# Side-chain swaps in a minibinder against an AimR receptor

A lone methionine lies among the aromatic and aliphatic side chains of a largely helical site on the target, the AimR family lysis-lysogeny pheromone receptor of Bacillus amyloliquefaciens.

Target sequence, possibly a single domain: MNKYKFDVRKHLKNIIESKEEPQKQIADKIGISASHLSKFLNGQEIALWMVLEIVRYLDKDNEIEIMRQCCYEATKKNIKTAFEYAHSKKLDSTTTYLIGETINGNNRELREWALVYGWQLESKYSRVYSEVEYLEKLKPLKPSSQDLKTLLLILEMLCFYYSGKFDLSLHYVEKTICCQK

Starting minibinder, 71 residues: MSEEEFYRLRKSMFRVIARFFKKNGIDLKDLIEDFVEFLEELIKELSGSDDEESKELIKQAKDILKEIENF

Folding the sequences together gives this model.
């Protein structure tokens, strides 16, 4: 799977060669092993977070564009990895940019997941959103992905359970079981 | 609803939630914050039972809670 629109490896390799530093010293400054840096430059796959560390150190101005390409060309897993990396490194502007670019993009499923991640980030400033509040946010989207449709059914199940409407809760349990097959 | 019916409902709720989290990982923890409380309450109720099914569900619930803590 081609994760990038342009040849990031060739671009970064040219930058490294222009520095006249040994690759080992560059890897130490980046904070990854020399083996992983060598694998990346020779066309082998490494974890996305390592690619972003390489870009951040060598060519920070392209970090946002590379992350944007990952969103548009990648599966849900790649967006999750990029989001988790940015959050763990407290890169709030990069995280906000990634969510914004994905929301405005042309892939409906990725847009739906980016909204869900955005709501997760927002909940830390006021209070944790309740199941009812998440249901009210997610249901109008009429999500296209099977996983988000399953999440809707689970939210309905929980909302009816906590409101004491146990027969309805059971009904949504049964629907969720069918959906998960 | 009888206590047996409540037990079956809660166990079924746990199973569908557990399948969802195993498939999608822990990245949605904050979306269902009350799910943590549900798992903790379910563990408490199942701890009063001595059968193997209850012991296995407790193990699964604890594994899910551990995954939530590591996110």
């Amino acid at each position: 799977m081609n994760k990038y629109k342009f040849d990031v490896r060739k671009h970064l390799k040219n930058i490294i060669e222009s520095k006249e530093e040994p690759q080992k010293q560059i890897a130490d400054k980046i904070g990854i092993s020399a083996s992983h840096l060598s694998k990346f430059l020779n066309g082998q796959e490494i974890a996305l977070w390592m690619v972003l560390e390489i870009v951040r150190y060598l060519d920070k101005d392209n970090e946002i564009e590379i992350m944007r390409q990952c969103c548009y060309e990648a599966t849900k897993k790649n967006i999750k990895t990029a989001f988790e990396y940015a959050h763990s490194k407290k890169l709030d502007s990069t995280t906000t940019y990634l969510i914004g670019e994905t929301i405005n993009g042309n892939n409906r499923e990725l847009r739906e997941w980016a909204l869900v991640y955005g709501w997760q980030l927002e909940s830390k400033y006021s209070r944790v959103y309740s199941e009812v509040e998440y249901l009210e946010k997610l249901k109008p989207l009429k999500p296209s992905s099977q996983d988000l449709k399953t999440l809707l059914l689970i939210l309905e199940m929980l909302c009816f359970y906590y409101s004491g409407k146990f027969d309805l809760s059971l009904h949504y349990v049964e629907k969720t079981i069918c959906c998960q097959k | 609803m009888s206590e047996e019916e409540f037990y079956r409902l809660r166990k079924s709720m746990f199973r569908v939630i557990a399948r969802f989290f195993k498939k999608n990982g822990i990245d949605l923890k904050d979306l269902i914050e009350d799910f943590v409380e549900f798992l903790e309450e379910l563990i408490k109720e199942l701890s009063g039972s001595d059968d193997e099914e209850s012991k296995e569900l407790i193990k699964q619930a604890k594994d899910i809670l551990k995954e939530i803590e590591n996110f």

The binder's first helix initially runs past that methionine, target Met157, while its second lies against target Trp113 and Val116. Each variant is compared with the incumbent, the best design so far. All structures and effects come from computational assessment of the interface, not from experiment.

## Ile26Phe

Predicted affinity increases with Ile26Phe, in the second helix. Isoleucine only grazes target Lys80, whereas phenylalanine rests against target Tyr117 and Gln120. The larger ring plausibly covers more surface, although the binder also shifts, bringing its Phe20 and Phe21 onto target Trp119. This variant becomes the incumbent.

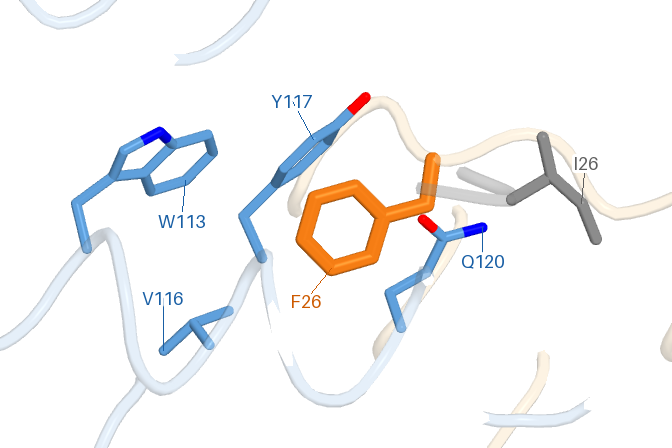
Ile26Phe, with the old side chain gray, the new one orange, and target Trp113, Val116, Tyr117 and Gln120 blue. Dashes in these pictures mark polar contacts in a single prediction; the text follows the consensus of the predictions, so the two can differ.

## Leu9His

Leu9His, in the first helix, is predicted to be deleterious. Leucine sits against target Tyr161, Phe166, Ser169 and Leu170; histidine adds a hydrogen bond to Ser169 but loses Tyr161. This mostly nonpolar patch appears to prefer a hydrophobic partner.

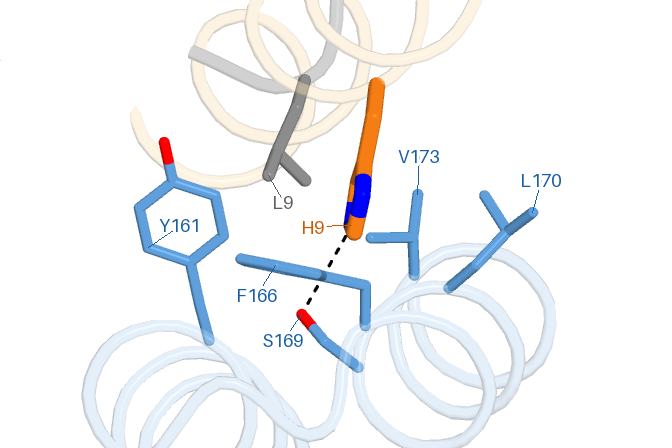
Leu9His beside target Tyr161, Phe166, Ser169 and Leu170.

## Asp30Gln

Predicted binding is reduced by Asp30Gln. The second-helix aspartate touches target Lys124, while glutamine finds no stable partner. The binder moves and loses its hold on target Trp119, so either the missing negative charge or the rearrangement could be responsible.

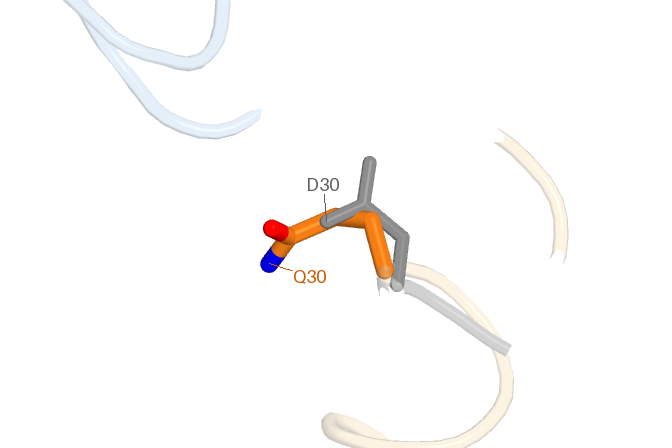
Asp30Gln, with the old binder overlaid on the new pose and no target residue close enough to draw.

## Glu33Gln

With Glu33Gln, in the loop after the second helix, predicted affinity decreases. Glutamate has no persistent contact in this incumbent, and glutamine merely brushes target Val128. Local contacts explain little, though an accompanying shift takes binder Phe20 and Phe21 off target Trp119.

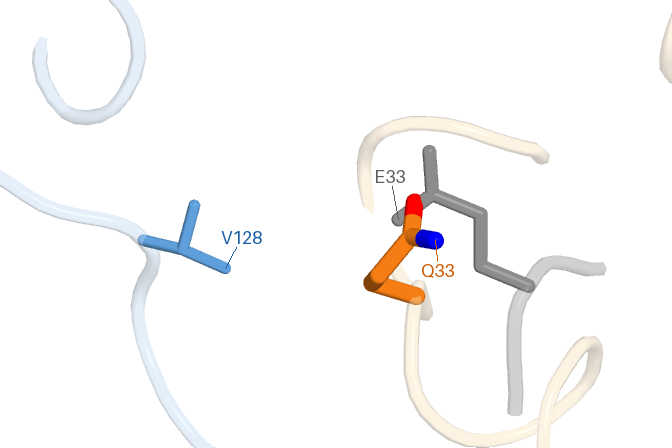
Glu33Gln near target Val128, with the old binder overlaid on the new pose.

## Phe20Asn

Phe20Asn is predicted to be strongly deleterious. From the first helix, the phenylalanine nestles among target Val116, Trp119, Asp147, Thr150, Leu151 and Ile154. With asparagine the binder cannot be placed reliably, probably because a small amide leaves this largely hydrophobic pocket unfilled.

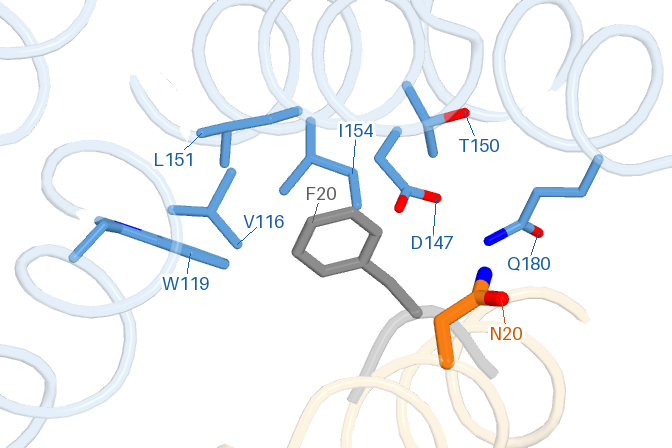
Phe20Asn superposed on the earlier pose, among target Trp119, Thr150, Leu151 and Ile154.

## Val36Thr

Predicted binding is essentially unchanged by Val36Thr. Neither side chain engages the target consistently from this third-helix position, which may explain the tolerance. The swap is not retained.

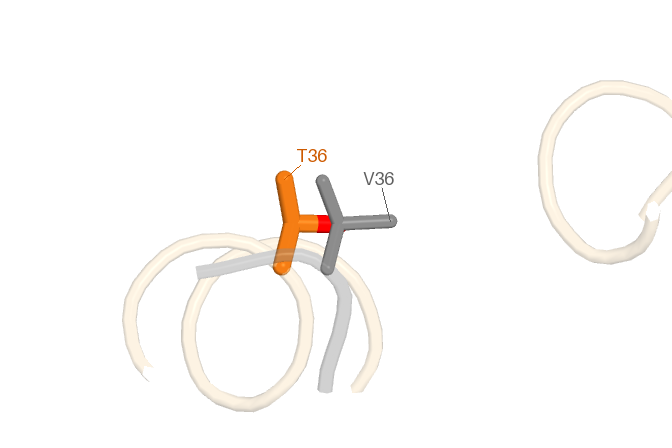
Val36Thr, with no target residue within drawing distance.

## Val16His

Predicted affinity decreases sharply with Val16His. The first-helix valine fits against target Met157, Thr176 and Ile177, with a backbone hydrogen bond to target Gln180. The variant has no dependable binding geometry, suggesting that histidine is too bulky or too polar here.

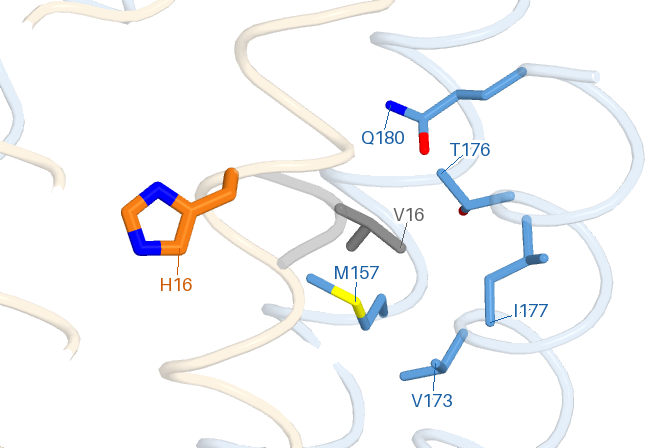
Val16His superposed on the earlier pose, with target Met157, Thr176, Ile177 and Gln180.

## Phe6Gln

Phe6Gln, early in the first helix, is predicted to be beneficial. Phenylalanine contacts target Tyr161 and Phe166, and glutamine keeps only Phe166. As the pose shifts, binder Met1 reaches target Asp167, binder Arg19 hydrogen-bonds to the backbone of target Gln180, and binder Lys23 meets target Asp147, while packing against target Trp119 is lost. The gain may come from this reseating more than from glutamine itself. The variant, which also carries Ile26Phe, becomes the incumbent.

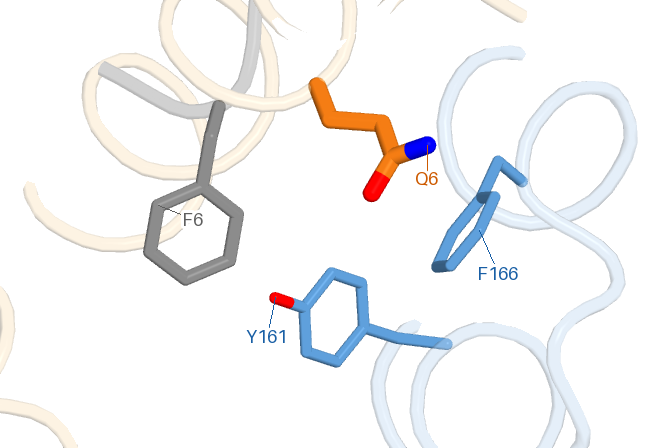
Phe6Gln beside target Tyr161 and Phe166.

## Ile32Arg

Predicted binding is greatly reduced by Ile32Arg. The loop isoleucine leans on target Leu158, whereas arginine forms a salt bridge with target Glu131. The binder moves, and its Arg19 loses the hydrogen bond to target Gln180. The new ion pair apparently cannot repay the lost nonpolar packing and the displacement.

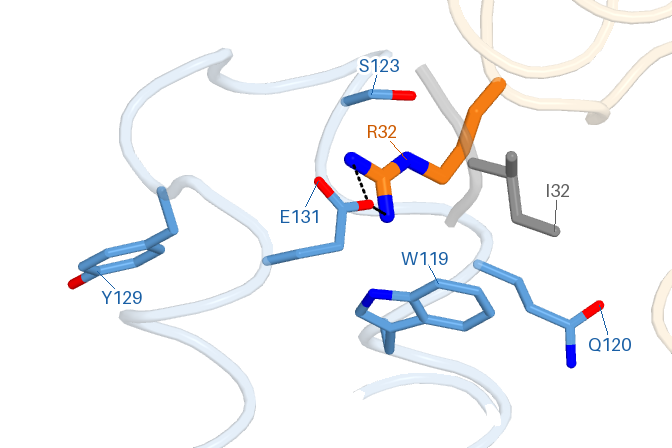
Ile32Arg with target Trp119, Tyr129 and Glu131, the old binder overlaid on the new pose.

## Gln6His

With Gln6His, predicted affinity decreases. Histidine keeps glutamine's contact with target Phe166 and adds packing and a hydrogen bond to target Tyr161, but binder Met1 and Asn24 lose target Asp167 and Trp113, respectively. Like phenylalanine, histidine reaches Tyr161 yet trails glutamine, so a ring here may compromise the fit elsewhere.

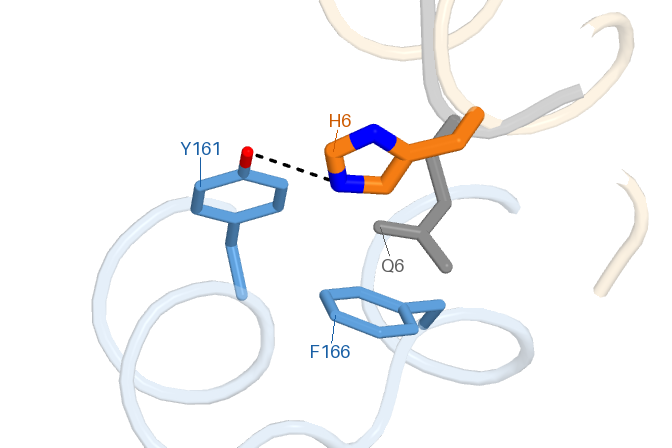
Gln6His next to target Tyr161 and Phe166.

## Asp27Ser

Asp27Ser, in the second helix, is predicted to be deleterious. Aspartate lies against target Glu84, His87 and Tyr117, with a hydrogen bond to Tyr117 and a backbone hydrogen bond to His87. Serine sustains none of this, presumably because it is too short or lacks the carboxylate's accepting strength.

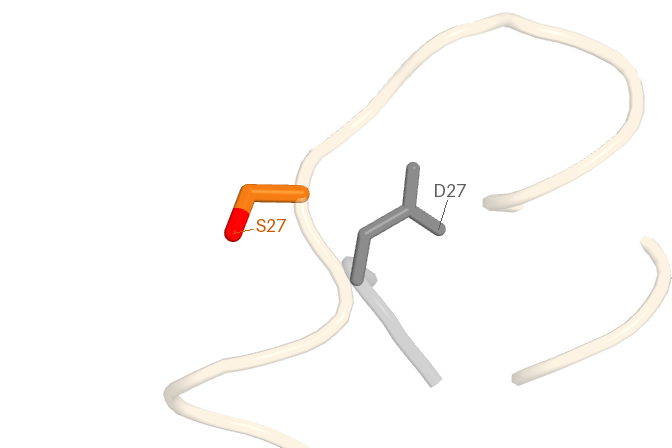
Asp27Ser, with the old binder overlaid on the new pose and no target residue near enough to show.

## Asn24Ile

Predicted affinity decreases steeply with Asn24Ile, at the end of the first helix. Asparagine touches target Trp113 and Asp147 and has a backbone hydrogen bond to target Lys80; isoleucine retains only Asp147. Binder Arg19, Lys23 and Ile32 also lose contacts, suggesting that a branched hydrophobic residue disturbs more than its own partly polar surroundings.

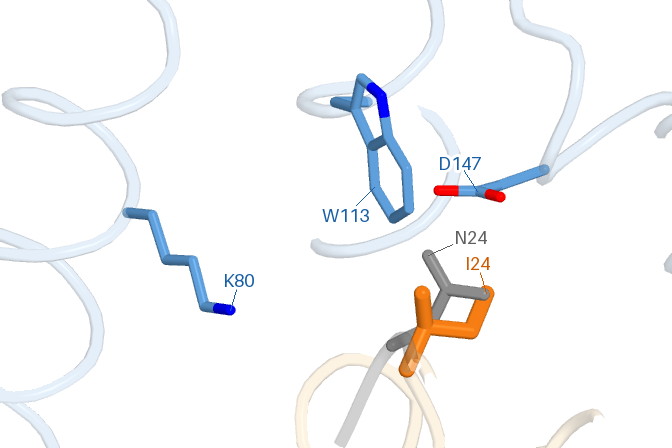
Asn24Ile among target Lys80, Trp113 and Asp147.

## Glu33Leu

Glu33Leu is predicted to be neutral. In this incumbent, the loop glutamate has a backbone hydrogen bond to target Glu131, placing like charges close together. Leucine keeps the bond, removes the charge and contacts target Val128, without evident net benefit. The incumbent stands.

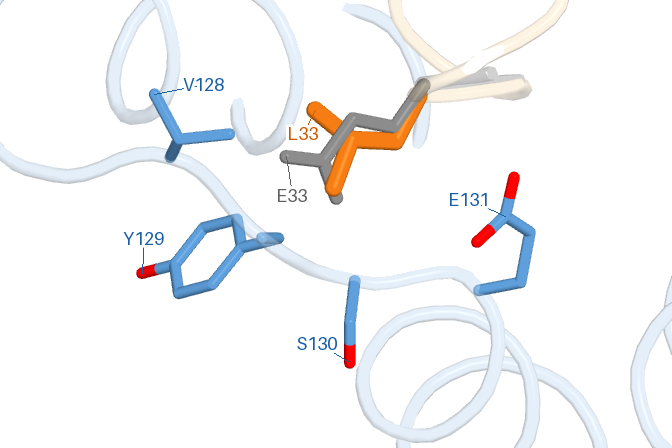
Glu33Leu alongside target Val128, Tyr129, Ser130 and Glu131.

## Glu33Lys

Predicted binding is reduced by Glu33Lys. Lysine preserves the backbone bond to target Glu131 but forms no salt bridge with it. Elsewhere, binder Asp27 gains a salt bridge to target Lys80, and binder Asn24 loses target Trp113. These contacts leave the decline unexplained, but the glutamine, leucine and lysine variants together suggest that repulsion here is not limiting.

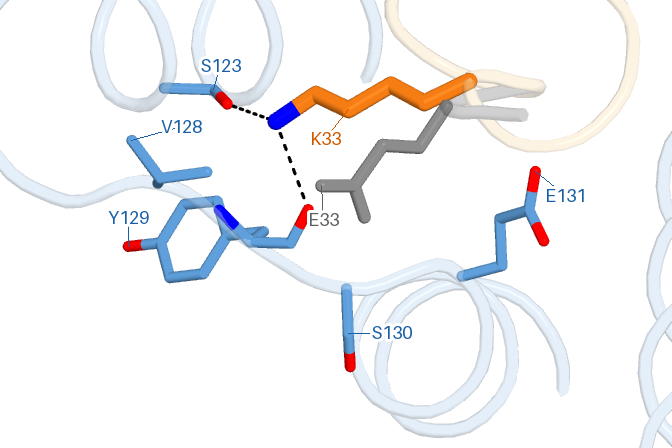
Glu33Lys alongside target Ser123, Val128 and Glu131.

## Val16Phe

Val16Phe is predicted to be severely deleterious. Valine's fit against target Met157, Thr176 and Ile177 gives way to a complex that cannot be modelled with confidence. Since nonpolar phenylalanine fares as histidine does, size or shape is a likelier obstacle than polarity.

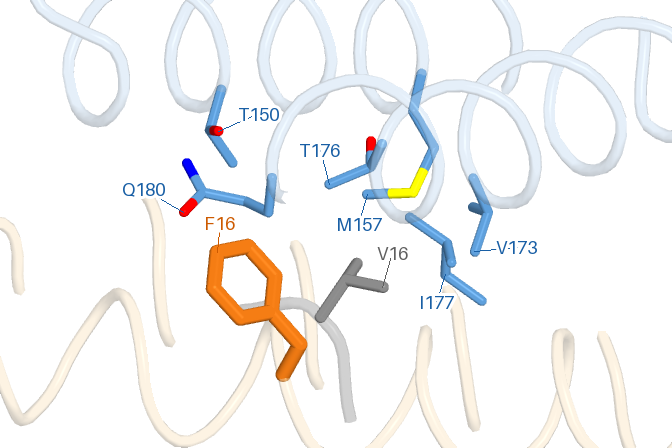
Val16Phe with target Met157, Val173, Thr176 and Ile177.

## Phe71Thr

Phe71Thr leaves predicted binding about unchanged. The C-terminal phenylalanine only skims target Ser88 and Lys90, and threonine makes no lasting contact, so the ring seems to contribute little. The swap is not carried forward.

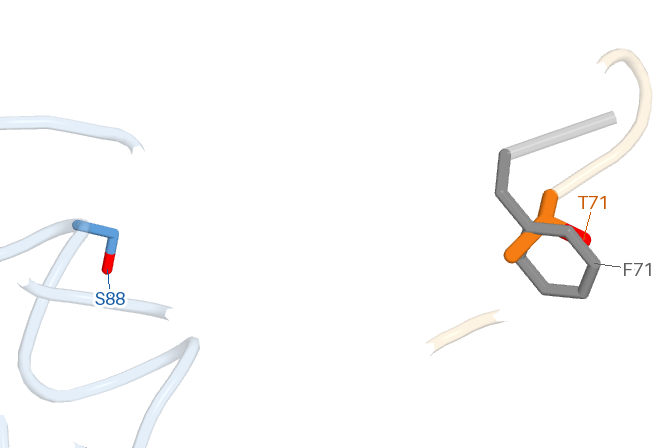
Phe71Thr near target Ser88.

## Asp27Asn

Predicted affinity decreases markedly with Asp27Asn. Asparagine touches and hydrogen-bonds to target Glu84, but gives up aspartate's interactions with target His87 and Tyr117; binder Leu31 also loses target Val116. As neither serine nor this similarly sized amide substitutes, the carboxylate itself probably matters.

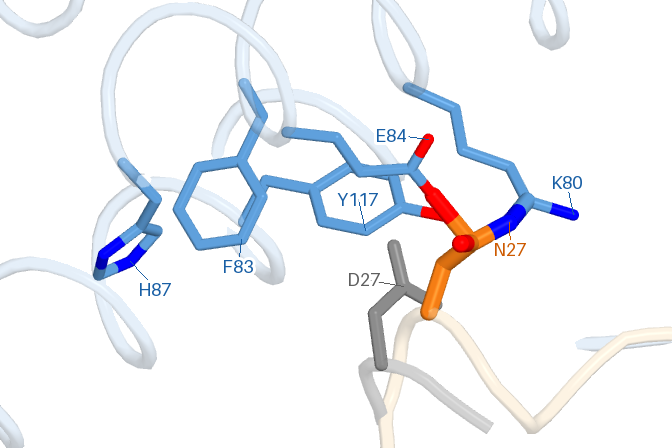
Asp27Asn among target Lys80, Glu84, His87 and Tyr117.

## Ile26Phe/Phe6Gln and the target's preferences

The best design overall is Ile26Phe/Phe6Gln, with a confidently modelled interface and predicted binding greatly improved over the start.

Final sequence: MSEEEQYRLRKSMFRVIARFFKKNGFDLKDLIEDFVEFLEELIKELSGSDDEESKELIKQAKDILKEIENF

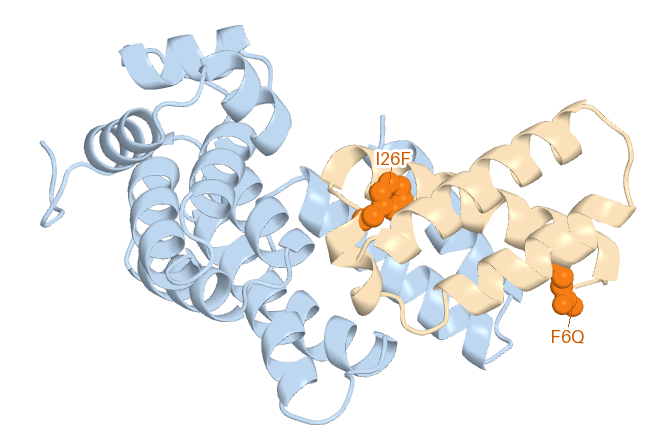
The final complex, with the target pale blue, the binder pale orange and the Ile26Phe/Phe6Gln side chains as orange spheres.

The predictions favor a hydrophobic face on the binder's first helix: Leu9 against target Tyr161 and Leu170, compact Val16 against target Met157 and Ile177, and large Phe20 against target Leu151 and Ile154. Binder Met13 and Ile17 also cover Met157 but are untested. In the loop, nonpolar Ile32 suits target Leu158.

Among polar binder residues, the predictions favor Asn24 near target Lys80 and Trp113, Asp27 at target His87 and Tyr117, and glutamine over either ring tried at position 6. Phenylalanine is preferred to isoleucine at 26, although its initial contacts do not persist in the final pose.

Changes to avoid in the binder, by these predictions, are rings at 16, polar replacements at 9, 20 or 32, isoleucine at 24, loss of aspartate at 27 or 30, and glutamine or lysine at 33. A new hydrogen bond or salt bridge is generally not expected to pay when it displaces existing packing.